# Substitutions in a nanobody designed against a FabA-like domain protein

The target was a FabA-like domain protein from Desulfovibrio.

Target sequence: MMPPLEAVLRFPGHASLLADHFPGAPRVPGSCLLEAMRRAVEEAFPSRRVCAVRRARFRHFVLPDSDLLCRMEPGDRGDALPSEVRCRLLHGDACLAEAVFSLE

Starting nanobody, numbered sequentially: DVQLVESGGGLVQPGGSLRLSCAASGFTSSIKAMGWFRQAPGKEREFIGAIVFSGGNIFYAVSEKGRFTISRDNSKNTLYLQMNSLRPEDTAVYYCAAGNFDRISASAYNYWGQGTLVTVSS

Predicted starting complex, target first:
Amino acid sequence: MMPPLEAVLRFPGHASLLADHFPGAPRVPGSCLLEAMRRAVEEAFPSRRVCAVRRARFRHFVLPDSDLLCRMEPGDRGDALPSEVRCRLLHGDACLAEAVFSLE
Amino acid sequence: DVQLVESGGGLVQPGGSLRLSCAASGFTSSIKAMGWFRQAPGKEREFIGAIVFSGGNIFYAVSEKGRFTISRDNSKNTLYLQMNSLRPEDTAVYYCAAGNFDRISASAYNYWGQGTLVTVSS
């Protein structure tokens, strides 16, 4: 089994996208965070596709142009279908967001 | 056919740094991902990290605690592993691997180098 993994993610500060969602105070939308984490999971676990988001929590705003770590933890042993990955989006010691993805 | 050649291994003191290189040659246009592994005596081969060429995402095993950095020189088909704050437990043969899929799982790697020895000892 593969150990817990981290992907380095960066969200470019495209003014048109961020300005459309948060004029004057750009933040990366939660949907963009989820899509980036989903893609990292599919690259890390390539025999599977994400079929669902079981849970998502957005704890802090994410600023563009920061390097963030997406820590991926596959489901526990003993799972008859090891088909879930928990992702935490980290900046230093802070967890900015998390999600649990189901894989098929 | 693809060939991978690691270099940069050697003897280093604890706390020191080393930069490993992996030069890819042959039909390198088919390569979609490259990664680093290591194997200490008596232990299973351990994933260190990898880069998927599409999108440029870099992945690391969490156990490295930010001491290792992977980078790539696209113009030279060369993968690097910068290792800092080295410890005796990092002593191992370090292997470069490459695969034809956008994946970092162990089964995705079709080509392996011969390895380069890193010894961390005072």

All structures and effects described here came from computation, and none was measured experimentally.

## Round 1. F59->I

The substitution F59->I, in the nanobody's CDR2, ranked lower than the starting design. The phenylalanine had rested against target residues A7, A40, E43, A44 and M72. The variant could not be placed reliably on the target, possibly because the smaller isoleucine could not span this patch.

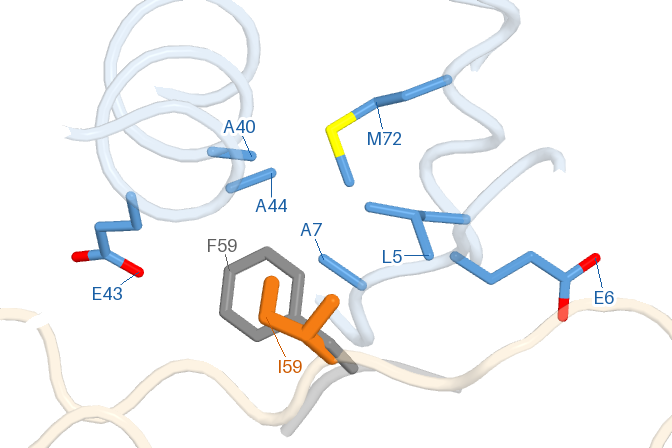
F59->I, with the old side chain in gray, the new one in orange, and target residues including A7, A40 and M72 in blue. The close-ups each come from a single predicted structure, whose polar contacts are dashed; only those that persist from model to model count as bonds in the text.

## Round 2. V52->H/I58->Y

The CDR2 pair V52->H/I58->Y was predicted to be harmful. V52 had lain against target E43, while I58 shared a backbone hydrogen bond with target V8. No dependable complex emerged. Either ring might have crowded the interface, but their effects were not separated.

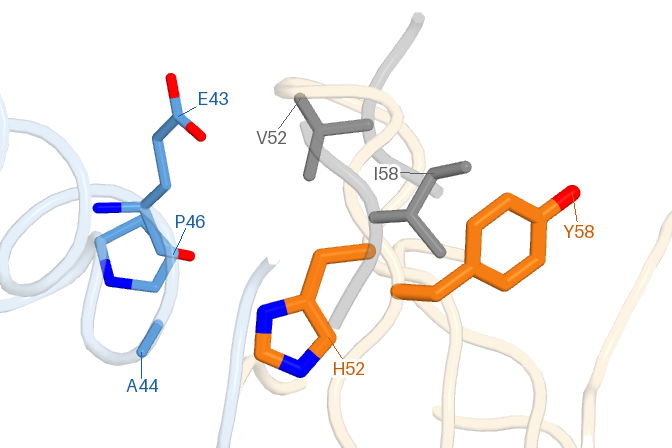
V52->H/I58->Y with target E43, A44 and P46.

## Round 3. I104->V

In CDR3, I104->V was predicted to be harmless, ranking about level with the start. Valine kept the contact with target A44 and added a backbone hydrogen bond with target E43, suggesting that isoleucine's extra carbon contributed little here. The starting design was retained.

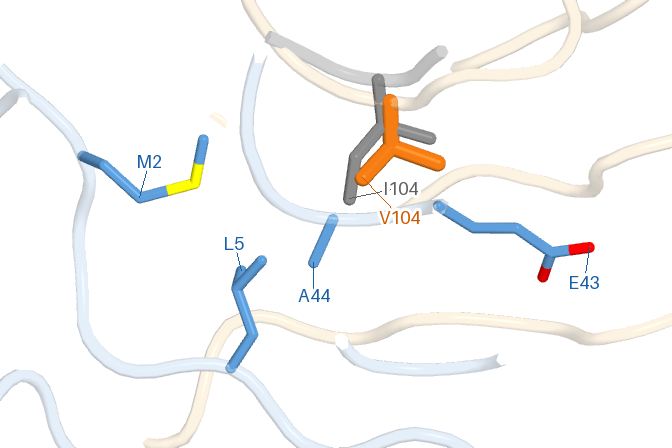
I104->V beside target M2, L5, E43 and A44.

## Round 4. N57->I/R103->K/A106->P

N57->I/R103->K/A106->P ranked higher and became the best design so far. In CDR2, position 57 exchanged a hydrogen bond to target E43 for packing against target A7, L9 and R39, and the binder's S54 gained a hydrogen bond to that arginine. In CDR3, R103 had leaned on target P46, whereas K103 lay against target E43 and hydrogen-bonded to the backbone of target E42. Neither residue at position 106 made a stable contact. Covering nonpolar surface with isoleucine plausibly helped, although the gain belonged to the three substitutions together.

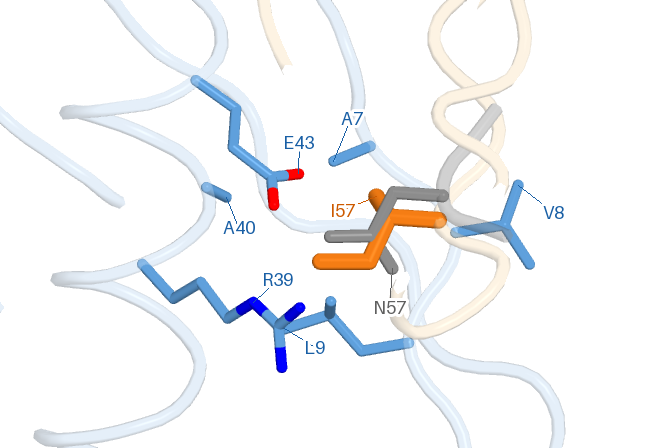
N57->I among target A7, L9, R39 and E43.

## Round 5. D102->K

With D102->K in CDR3, the nanobody ranked far lower than the best design so far. Aspartate had only grazed target E43, so the contacts did not explain why the variant lacked a credible placement. The charge reversal may have disturbed the loop itself.

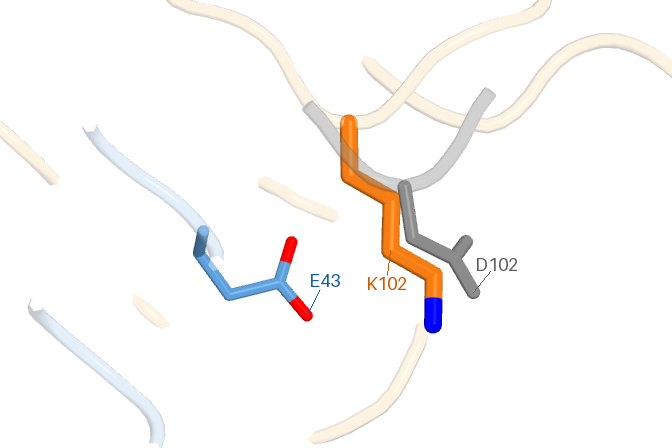
D102->K near target E43.

## Round 6. G55->A/I58->V/I104->V

G55->A/I58->V/I104->V was predicted to be very harmful, leaving the binding mode uncertain. G55 had brushed target R39, I58 had bonded to the backbone of target V8, and I104 had engaged target E43 and A44. Because valine at 104 was tolerated in round 3, the CDR2 substitutions were the likelier cause, though that test used a different background.

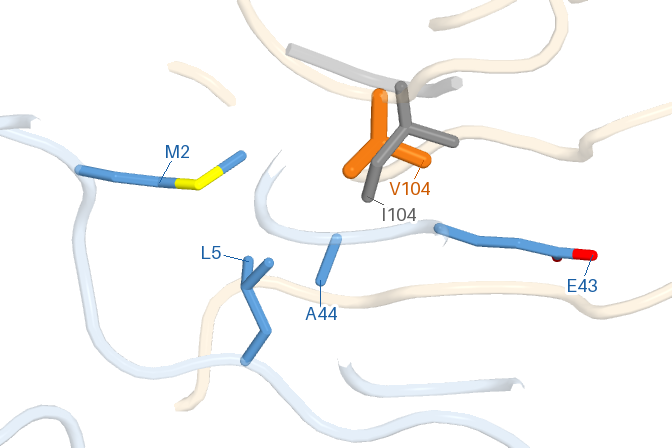
I104->V with target M2, L5, E43 and A44.

## Round 7. S54->E/K103->H/S105->V

A much lower rank followed S54->E/K103->H/S105->V. The replaced residues had supplied hydrogen bonds from S54 to target R39 and from K103 to the backbone of target E42, along with contact between S105 and target P46. Without a trustworthy model of the new complex, the loss could not be traced to any one of these.

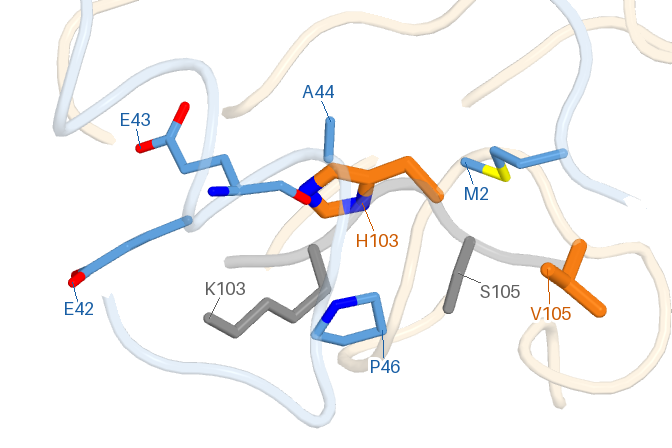
K103->H/S105->V near target E42, E43 and P46, with the variant superimposed on the earlier design's pose.

## Round 8. I58->K/F59->N/S105->D

I58->K/F59->N/S105->D ranked far lower and gave no reliable complex. It put charges at position 58, paired with the backbone of target V8, and position 105, beside target P46. It also replaced the ring covering target A7, A40 and M72 with a small polar amide. Losing that ring probably contributed, given round 1.

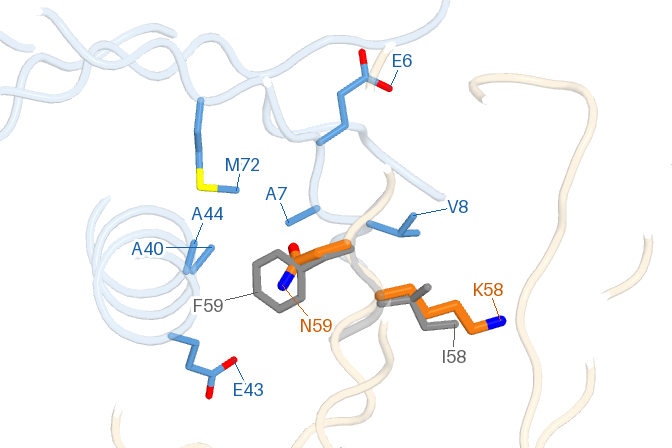
I58->K/F59->N near target A7, V8, A40 and M72, with the variant overlaid on the earlier design's pose.

## Round 9. D102->N/I104->L/S105->M

The CDR3 combination D102->N/I104->L/S105->M was predicted to be harmful. N102, like the aspartate, scarcely reached the target. L104 met target L5 in place of E43 and A44, and M105 lost serine's contact with target P46. In CDR2, V52 parted from target E43, and S54 and I57 from target R39, suggesting that changes in one loop had shifted the whole nanobody.

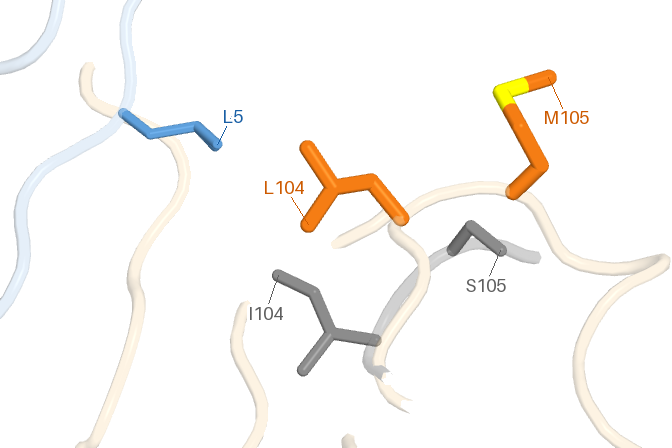
I104->L/S105->M with target L5, the earlier binder being superimposed on the new pose.

## Round 10. G55->F

On its own, G55->F ranked much lower. Glycine had made only glancing contact with target R39, and the variant's position was unresolved. The CDR2 turn may have needed glycine's backbone freedom or lacked room for a side chain, either of which would also fit round 6.

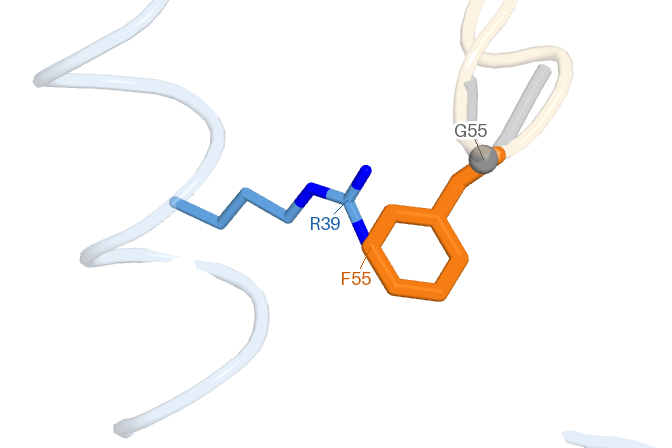
G55->F beside target R39, with the variant placed on the earlier design's pose.

## Round 11. S54->D/I57->Y/I58->Y

S54->D/I57->Y/I58->Y was predicted to be strongly harmful. S54 had hydrogen-bonded to target R39, I57 had covered target A7, L9 and R39, and I58 had paired with target V8. No convincing arrangement replaced these contacts. Aspartate could in principle have attracted the arginine, but neither combination with an acid at 54 fared well, and the tyrosines may have been too bulky.

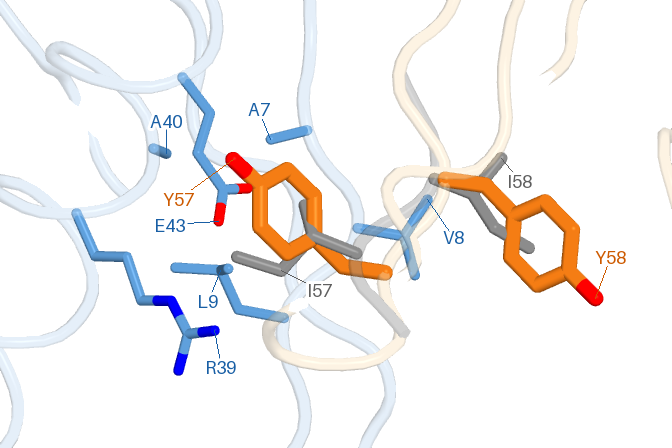
I57->Y/I58->Y near target A7, V8, L9 and R39, with the variant overlaid on the earlier design's pose.

## Round 12. F59->V

F59->V ranked far below the best design so far and could not be positioned with confidence. Like isoleucine, valine remained hydrophobic but lacked the broad ring that had reached target A7, A40, E43, A44 and M72. Size and shape therefore seemed to matter as well as hydrophobicity.

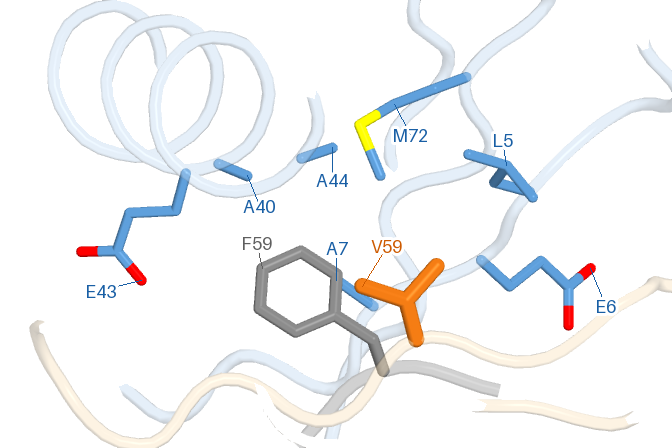
F59->V facing target A7, A40, E43, A44 and M72.

## Round 13. V52->T/K103->R

The pair V52->T/K103->R ranked lower. Threonine turned valine's contact with target E43 into a hydrogen bond, but arginine lost lysine's hold on target E42 and E43 and merely skimmed target A44 and P46. The binder's I57 moved from target L9 and R39 to E43, S54 lost its bond to target R39, and I104 gained contact with target L5. Together with round 4, this hinted that lysine suited position 103 better, though neither round isolated it.

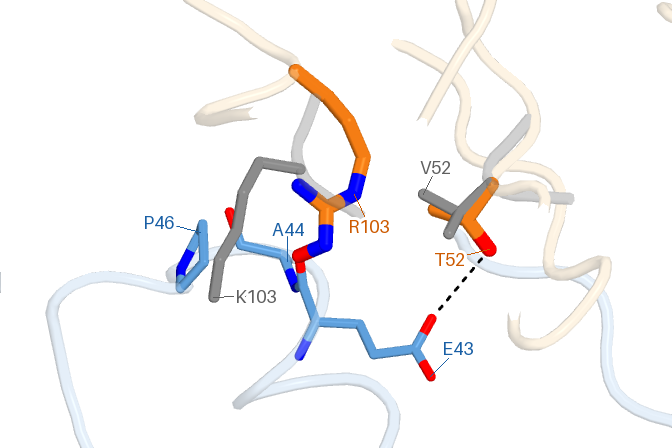
V52->T/K103->R with target E43, A44 and P46, the earlier binder being overlaid on the new pose.

## Round 14. I57->Q/I58->R

I57->Q/I58->R was predicted to be harmful. Glutamine hydrogen-bonded to the backbone of target V8 but gave up the packing against target A7, L9 and R39. R58 kept the backbone bond with target V8, lay against that residue and formed a salt bridge with target D67. The binder's K103 also lost contact with target E43. The new polar interactions apparently did not repay the lost packing.

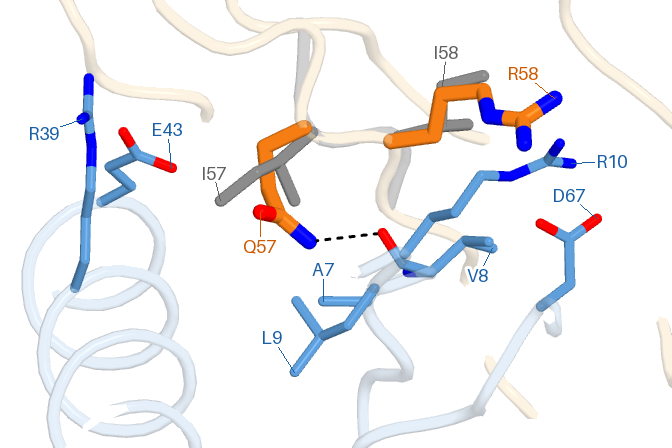
I57->Q/I58->R among target A7, V8, L9, R39 and D67.

## Round 15. I104->M

The variant carrying I104->M ranked much lower. Isoleucine had sat against target A44, with its backbone bonded to target E43, whereas methionine yielded no well-defined complex. Considered alongside the valine and leucine variants, this suggested a preference for a compact, beta-branched side chain.

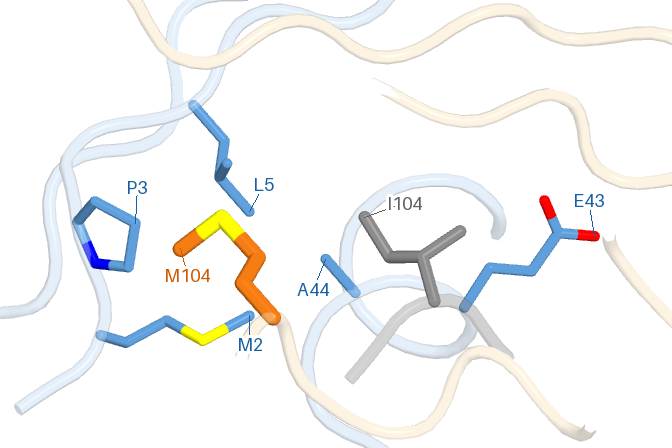
I104->M near target L5, E43 and A44, with the variant superimposed on the earlier design's pose.

## Round 16. I57->R

I57->R was predicted to be helpful and was carried forward. Arginine preserved the packing against target A7 and L9, reached target A40 and formed a salt bridge with target E43. It also came close to the like-charged target R39, which lost its hydrogen bond with the binder's S54. Combining an aliphatic stem for the nonpolar surface with a charged tip for the glutamate seemingly outweighed those costs.

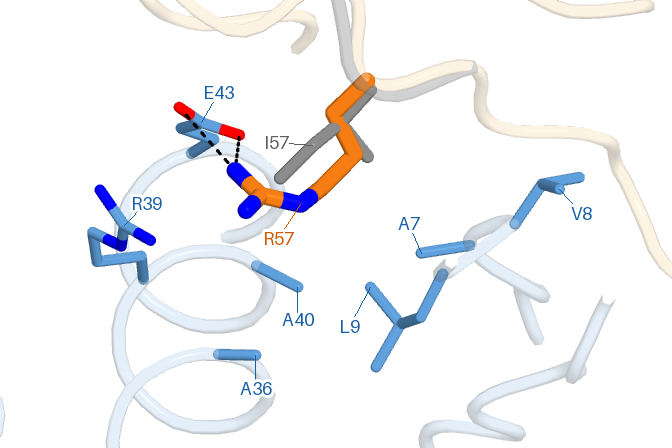
I57->R among target A7, L9, R39, A40 and E43.

## Round 17. F101->K/S105->W

F101->K/S105->W ranked higher than the best design so far, and both CDR3 substitutions were kept. Serine had by then only lightly touched target M2, E43 and A44, whereas tryptophan lay against target M2, F45 and P46. The binder's K103 gained a hydrogen bond to the backbone of target F45. The broad indole plausibly suited this nonpolar patch. Position 101 made no lasting contact before or after, but an indirect contribution could not be excluded.

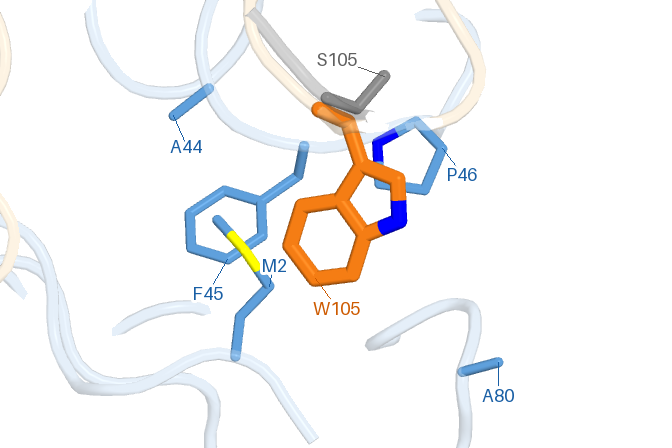
S105->W beside target M2, F45 and P46.

## The overall best design

The best design carried N57->R/F101->K/R103->K/S105->W/A106->P. It ranked far higher than the start, and its interface was predicted with confidence.

Final sequence: DVQLVESGGGLVQPGGSLRLSCAASGFTSSIKAMGWFRQAPGKEREFIGAIVFSGGRIFYAVSEKGRFTISRDNSKNTLYLQMNSLRPEDTAVYYCAAGNKDKIWPSAYNYWGQGTLVTVSS

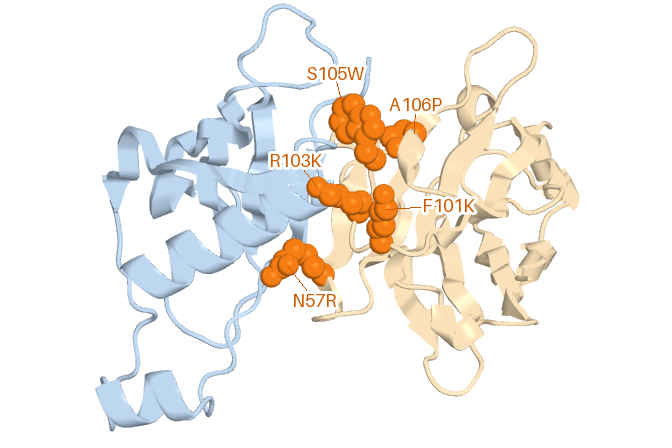
The final complex, with the target in pale blue, the nanobody in pale orange and side chains differing from the start as orange spheres.

## What the target wanted from a binder

In the modelled complex, the binder's I58, Y60 and V62 formed backbone hydrogen bonds with target V8, E6 and P4, respectively, while framework F47 covered target M2 and L5. On this base, the predictions favored phenylalanine at 59 for the patch around target A7, A40 and M72, and arginine at 57 for nonpolar packing joined to a salt bridge with target E43.

In CDR3, they favored a compact, beta-branched residue at 104 against target A44. Lysine at 103, bonding to the backbone of target E42, F45 and S47, tryptophan at 105 over target M2, F45 and P46, and proline at 106, finally touching target M2, were supported only in combinations.

The predictions argued against a smaller side chain at 59, replacement of glycine at 55, lysine at 102 and methionine at 104. They also disfavored combinations that added polar contacts at the expense of existing packing.